Tuning a helical minibinder against CheD

The target was the probable chemoreceptor glutamine deamidase CheD from Pseudomonadota: MIATSTTSTVRTVRQTIMQGEARASADERVIMSTVLGSCVATCLYDPIARVGGMNHYLLAKPLDQSVACSDGSYGLYLMELLINEMLKLGADKRRMKARLYGGANMSAGLSRIGSENAAFARQFLRDEAIQTVFEDLEGSNARRIEFSPVNGLVRARTVVGEAVPSIKPINLTKDNPRGGSQGQLGDVDLF

The starting binder had 63 residues: ESLREKRMKLMKKIMKAVKKALKKDPDWDSMSEAEKRKKIRRLLRSFFLEMESEMEEILRRNQ

The predicted pose of the binder on its target:
Amino acid sequence: MIATSTTSTVRTVRQTIMQGEARASADERVIMSTVLGSCVATCLYDPIARVGGMNHYLLAKPLDQSVACSDGSYGLYLMELLINEMLKLGADKRRMKARLYGGANMSAGLSRIGSENAAFARQFLRDEAIQTVFEDLEGSNARRIEFSPVNGLVRARTVVGEAVPSIKPINLTKDNPRGGSQGQLGDVDLF
Amino acid sequence: ESLREKRMKLMKKIMKAVKKALKKDPDWDSMSEAEKRKKIRRLLRSFFLEMESEMEEILRRNQ
């Protein structure tokens, strides 16, 4: 049975983009969503191809690879993956527009995690000559965003007191990610 | 195995390959940050191409 997409009951396909993921789509039904504390989401859109995509990343997630590779290789992976996924759907890098969200610094006594993620995203887009048409970065509050990849539109809302997705890797239980002094900042901001 | 888990395994494979290639570069410690970023990006694009069929297989199987 073929359902027409022009009916008033068109079904939306929601995709939650978790930390560490990048997705692209040309499907008019898709809405990509995420919740951002200190992490940053990049929303890319090619208005001619009508292809968009979103990633969600956190530079402070320590992997041994980052020690050997240094300098944000995890973030670079997610940026290049996002771009690659869009290219496979017919996007052209020279036409891509970017919107950036997140990077909050949510604990008043501990700063910089969100701002560092934001700085990386800005630097990447400058280096790649991808036009940033909008930024809603830093500040002190988490954000929920919804992105229509085909239309290039983002809605953002401030989040107060909502639960956040778990992002803990399986090896976190053996480390002391929060030293003895102010460990709660890391957990609150790492989403 | 879920799609999310398969994607994470592929990411780890690619990141390990990048790390290995960077350890072999004798000029790494003398590169600027901008040069390091460009090197990493070129390696990533190369590995994405090499692993294209594996990535497509993962996406196809979990549609």

The site centred on a CheD helix carrying the hydrophobic side chains of Tyr74, Leu76, Tyr77 and Leu81. Around them lay acidic residues, including Asp71, Glu80, Glu85, Asp127 and Glu128, and the basic Arg23, Lys88 and Lys93. Every structure and binding outcome here was computed, with no experimental measurement behind it. Each mutant was made from the template, meaning the best design so far.

The first mutant combined Lys12Tyr and Arg41Ile. The binder's Lys12 had no steady partner, while Arg41 lay against CheD's Leu76, Glu80 and Phe124 and formed a salt bridge with Glu128. The sequence containing both was predicted to bind far more loosely, and no reliable complex emerged. A short, neutral isoleucine could not keep that bridge, though either replacement may have been responsible.

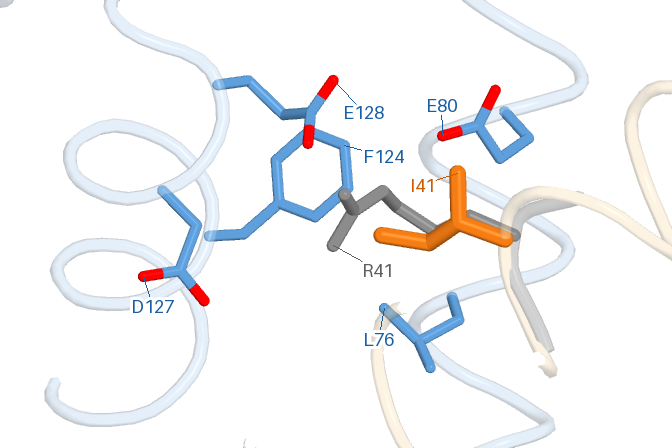
Arg41Ile overlaid on the template's pose near Phe124 and Glu128, with the old side chain gray, the new one orange and target residues blue. Here and below, any dashes link polar atoms that lie close in one sampled model; the description keeps to bonds found in a majority of the models.

Met55Leu changed a residue on the binder's second helix that only grazed CheD's Glu85. The variant was dropped, with worse predicted binding. Leucine made no lasting contact, and so small a difference explained little.

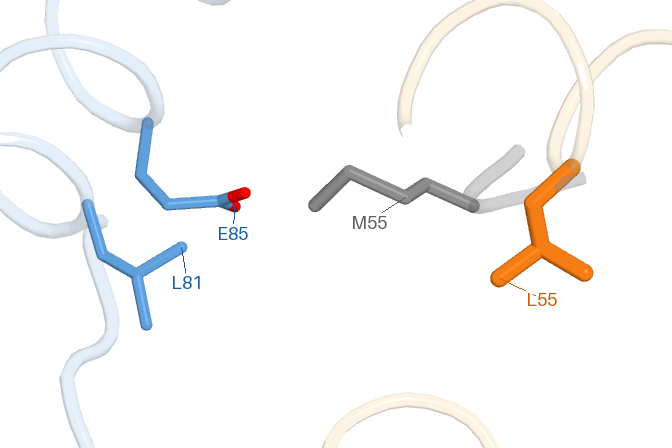
Met55Leu beside CheD's Leu81 and Glu85.

Met15Ile came with Arg45Lys. Met15, on the first helix, rested on CheD's Ser73 and Tyr77, and Arg45, on the second, paired with its Glu80. Modelled binding worsened sharply, leaving no dependable placement. Both replacements kept their chemical class, so shape or reach probably mattered at one position or both.

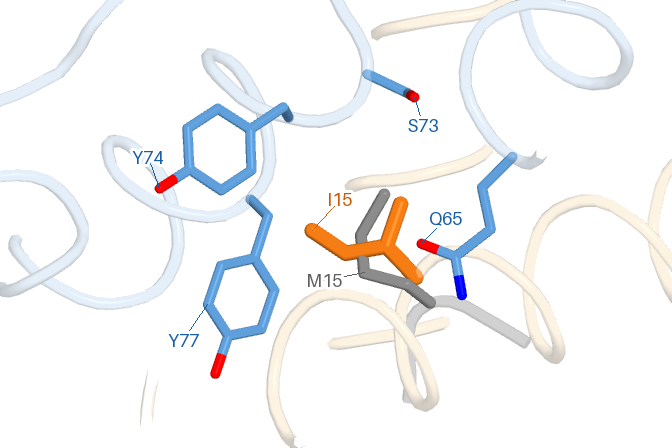
Met15Ile overlaid on the template's pose near CheD's Ser73, Tyr74 and Tyr77.

Phe48Tyr and Leu59Met both fell on the second helix. Phe48 sat among the target's Tyr77, Glu80, Leu81 and Asn84, whereas Leu59 had no regular contact. Predicted affinity decreased greatly, and the binding geometry became uncertain. The added hydroxyl may have been hard to bury, but it was not tested alone.

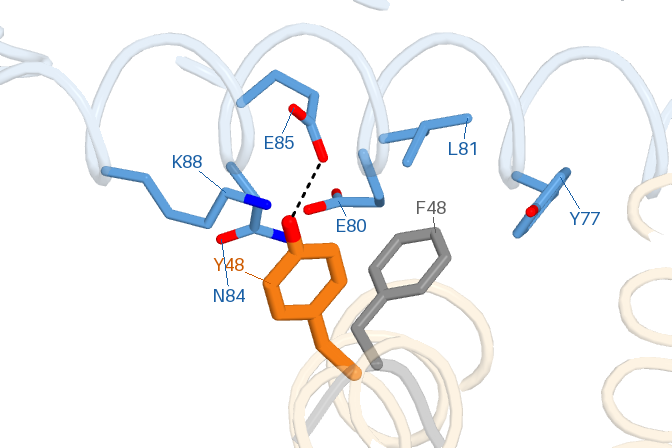
Phe48Tyr among CheD's Tyr77, Glu80, Leu81 and Asn84.

Arg7Met removed a first-helix positive charge close to CheD's Arg23. Under this variant, the computed interaction was strongly disfavoured, with no convincing docked arrangement. Relieving repulsion between like charges would ordinarily help, so the contacts did not explain this result.

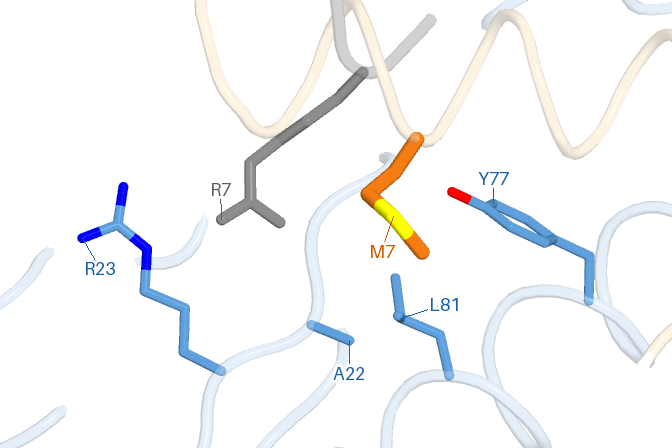
Arg7Met near CheD's Ala22, Arg23, Tyr77 and Leu81.

Leu22Lys and Leu59Arg put a positive charge on each helix, replacing leucines that had no stable hold on the target. This sequence was predicted to bind far more tightly and became the template. The binder shifted its position: Lys22 formed a salt bridge with CheD's Asp71 and a hydrogen bond to Ser73, while Arg59 lay against Glu85 and paired with its charge. Engaging acids at opposite edges of the site probably helped, although the credit could not be divided.

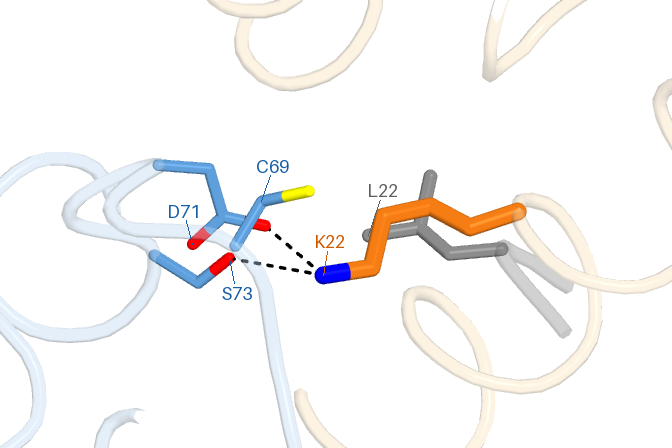
Leu22Lys beside CheD's Cys69, Asp71 and Ser73.

Leu44Met altered a central second-helix residue nestled against the target's Leu76, Tyr77 and Glu80. The variant was set aside for weaker predicted binding. Methionine kept those neighbours and reached Ser73, and the binder's Arg7 gained contacts, but Lys22 lost its hydrogen bond. Leucine's shape may simply have fitted better than a longer, more flexible chain.

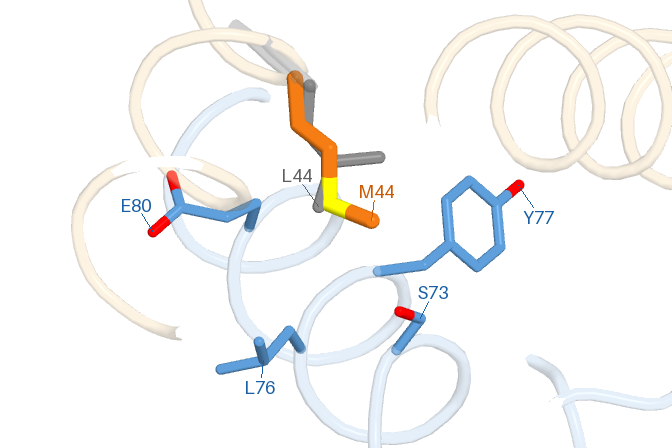
Leu44Met against CheD's Ser73, Leu76, Tyr77 and Glu80.

Met8Asp introduced an acid at a first-helix position with no consistent target contact. The consequence was much worse computed binding. Aspartate found no partner either, and the binder's Glu52 stopped packing against CheD's Lys88. Aspartate's poor fit to helices suggested an indirect cause.

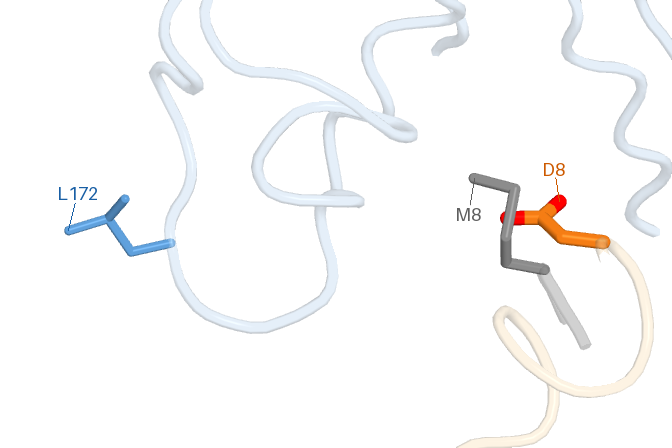
Met8Asp with CheD's Leu172.

Glu52Phe replaced the second-helix glutamate that lay against the target's Lys88 and formed a salt bridge with it. The variant's expected affinity decreased. The ring still touched Lys88, and the binder's Arg7 gained a hydrogen bond to the backbone of CheD's Ala22, but apparently neither made up for the lost charge pair.

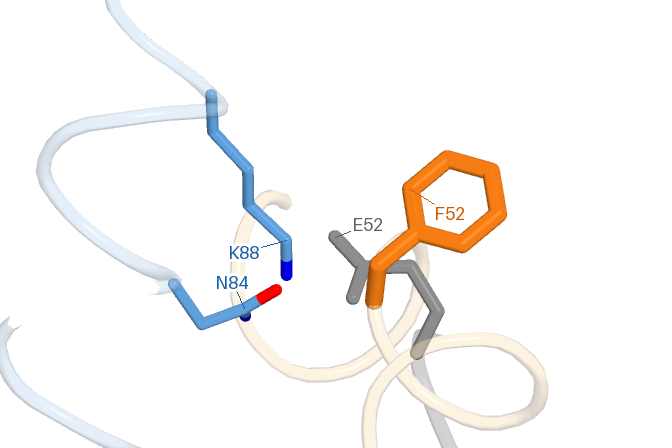
Glu52Phe beside CheD's Asn84 and Lys88.

Met15Leu was paired with Ser30Gly. Met15 leaned on CheD's Ser73 and Tyr77, while Ser30, in the binder's loop, had no steady partner. Interaction was predicted to be favoured, and both replacements entered the template. Leu15 also reached the target's Val67 and Tyr74, although Lys22's hydrogen bond and Glu52's packing were lost. Leucine may have suited this patch better, or Gly30, still without a partner, may have eased the turn.

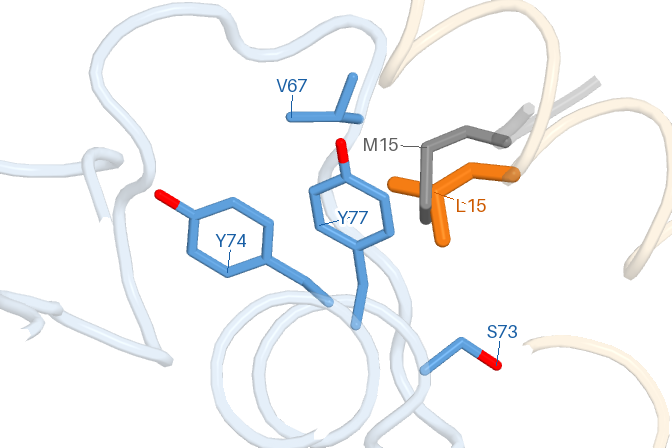
Met15Leu among CheD's Val67, Ser73, Tyr74 and Tyr77.

Ile40Ala shortened a second-helix side chain that covered the target's Ser73 and Leu76. The sequence containing it bound far more loosely in the prediction. Alanine only brushed Leu76, while the binder's Leu15 lost CheD's Tyr77 and its Arg37 lost Leu76. Isoleucine's bulk seemed to support the surrounding packing as well as its own.

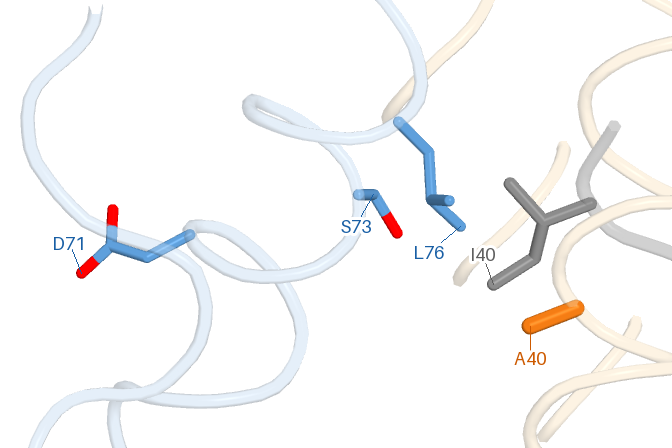
Ile40Ala near CheD's Asp71, Ser73 and Leu76.

Arg45Asn replaced an arginine that by now bridged CheD's Glu80 and Glu128, close to its Lys93. The variant was dropped, as modelled binding was much worse. Asparagine scarcely reached Glu80 and Asn84, and the binder's Leu44 and Phe48 each lost some packing. The two acids probably called for arginine's reach and broad charged tip.

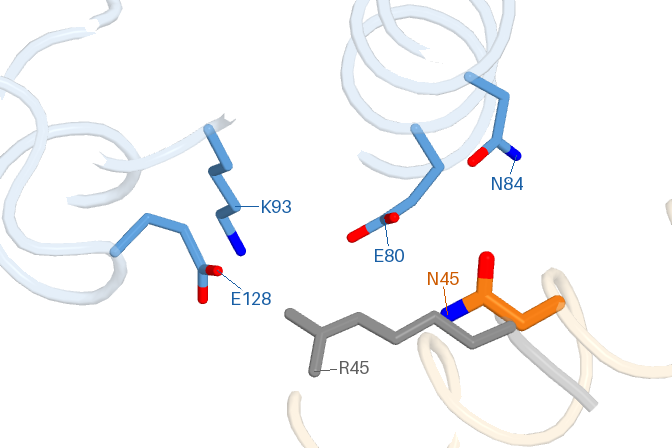
Arg45Asn near CheD's Glu80, Asn84, Lys93 and Glu128.

Leu44Ile and Arg45Met changed the leucine on CheD's Leu76, Tyr77 and Glu80 together with that same bridging arginine. Predicted binding worsened greatly. Ile44 kept its neighbours, but Met45 formed no salt bridges, and the binder's Arg59 let go of the target's Glu85 and Lys88. This fitted a need for arginine at position 45, though isoleucine's branching may also have contributed.

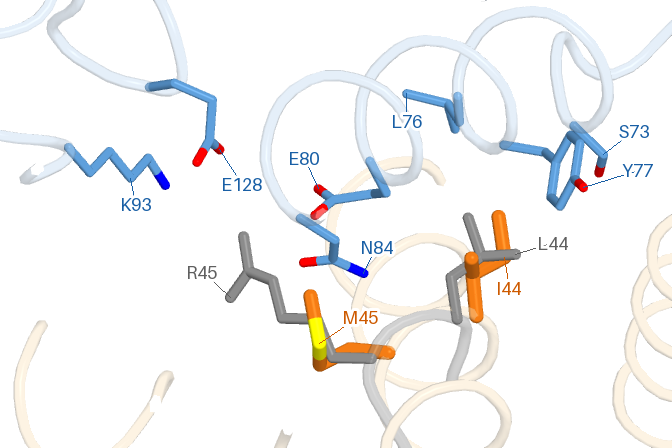
Leu44Ile and Arg45Met facing CheD's Leu76, Tyr77, Glu80 and Glu128.

Leu15Gln came with Arg37Phe. Leu15 touched the target's Val67, Ser73, Tyr74 and Tyr77, while Arg37, on the second helix, met Leu76 and Gln123 and paired with Asp127. Computed affinity fell steeply, and the binder could not be placed reliably. A polar group in a hydrophobic patch, a lost salt bridge, or both could have been the cause.

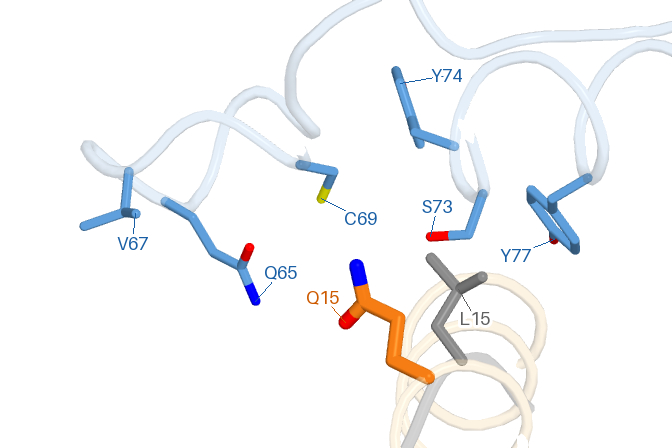
Leu15Gln among CheD's Val67, Ser73, Tyr74 and Tyr77.

Asn62Ala changed a residue near the binder's C-terminus that made only glancing contact with CheD's Arg23. The modelled interaction was favoured, and this mutant became the template. Alanine had no steady contact to explain the gain, but its preference for helices may have firmed up the end of the second helix.

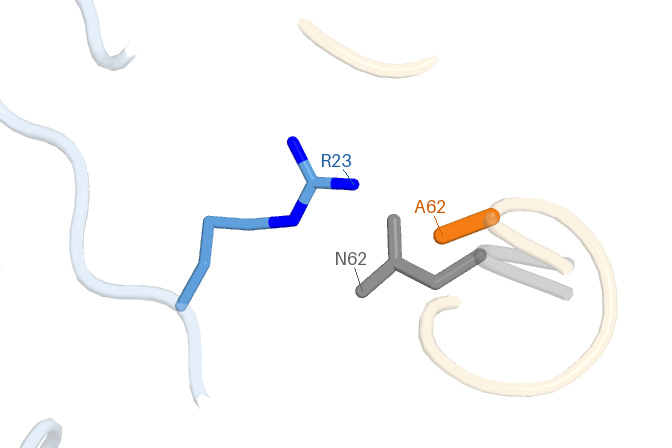
Asn62Ala near CheD's Arg23.

Met11Ile was combined with Arg41Phe. Met11, on the first helix, lay across the target's Tyr74 and Tyr77, and Arg41 still met Leu76, Glu80, Phe124 and Glu128. The sequence was predicted to bind far more loosely, with no trustworthy complex. As with isoleucine at position 41, losing the Glu128 salt bridge was a plausible cause, again confounded by a second replacement.

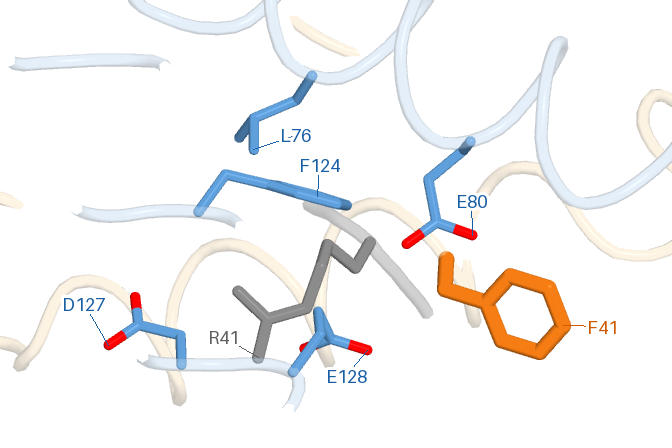
Arg41Phe overlaid on the template's pose near CheD's Leu76, Phe124 and Glu128.

Arg4Phe and Lys22Ala removed two positive charges from the first helix. Arg4 by now only skimmed CheD's Met18 and Glu21, whereas Lys22 paired with Asp71. Expected affinity decreased sharply, and no clear binding mode remained. Losing the Asp71 bridge may have mattered, but so may the new ring at position 4.

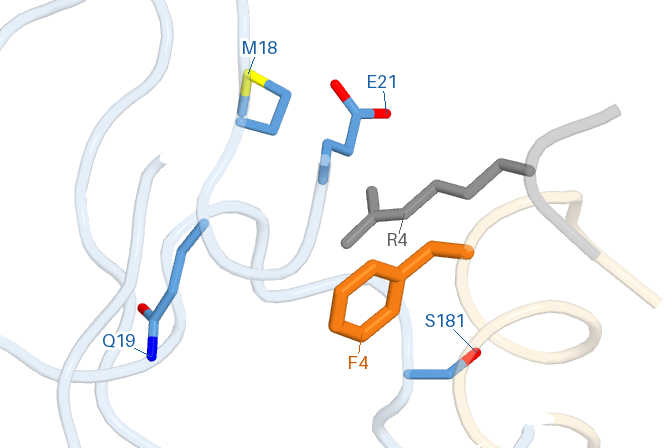
Arg4Phe near CheD's Met18, Gln19 and Glu21.

The best design overall carried Met15Leu, Leu22Lys, Ser30Gly, Leu59Arg and Asn62Ala. It had a confidently modelled interface and was predicted to bind far better than the start.

Its sequence was: ESLREKRMKLMKKILKAVKKAKKKDPDWDGMSEAEKRKKIRRLLRSFFLEMESEMEEIRRRAQ

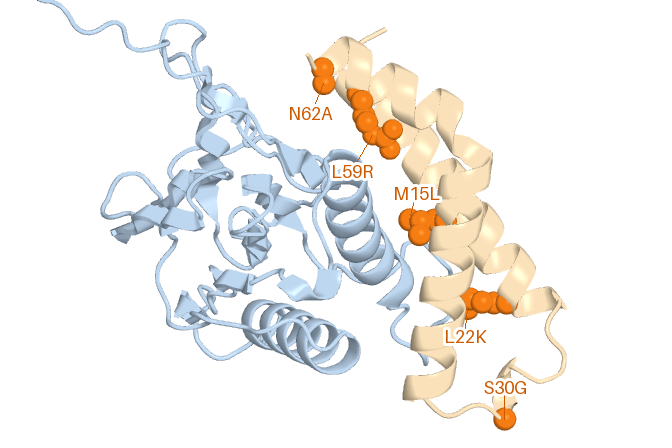
The final complex, with CheD pale blue, the binder pale orange and side chains that differ from the start as orange spheres.

The predictions favoured a closely fitted hydrophobic centre, with the binder's Met11, Ile14, Leu15, Ile40, Leu44 and Phe48 covering CheD's Tyr74, Leu76, Tyr77 and Leu81. Single replacements supported bulk at position 40 and leucine over methionine at 44. Around that centre, the predictions favoured complementary charges: binder Lys22 with target Asp71, Arg37 with Asp127, Arg41 with Glu128, Arg45 with Glu80 and Glu128, Glu52 with Lys88, and Arg59 with Glu85. Of these charged positions, only 45 and 52 were tested alone.

The predictions argued against neutralising those pairs, shrinking the centre, or assuming that a similar side chain would serve equally well. They also preferred Arg7, Met8, Met55 and Ala62 to the alternatives seen at those binder positions, for reasons that target contacts alone did not reveal.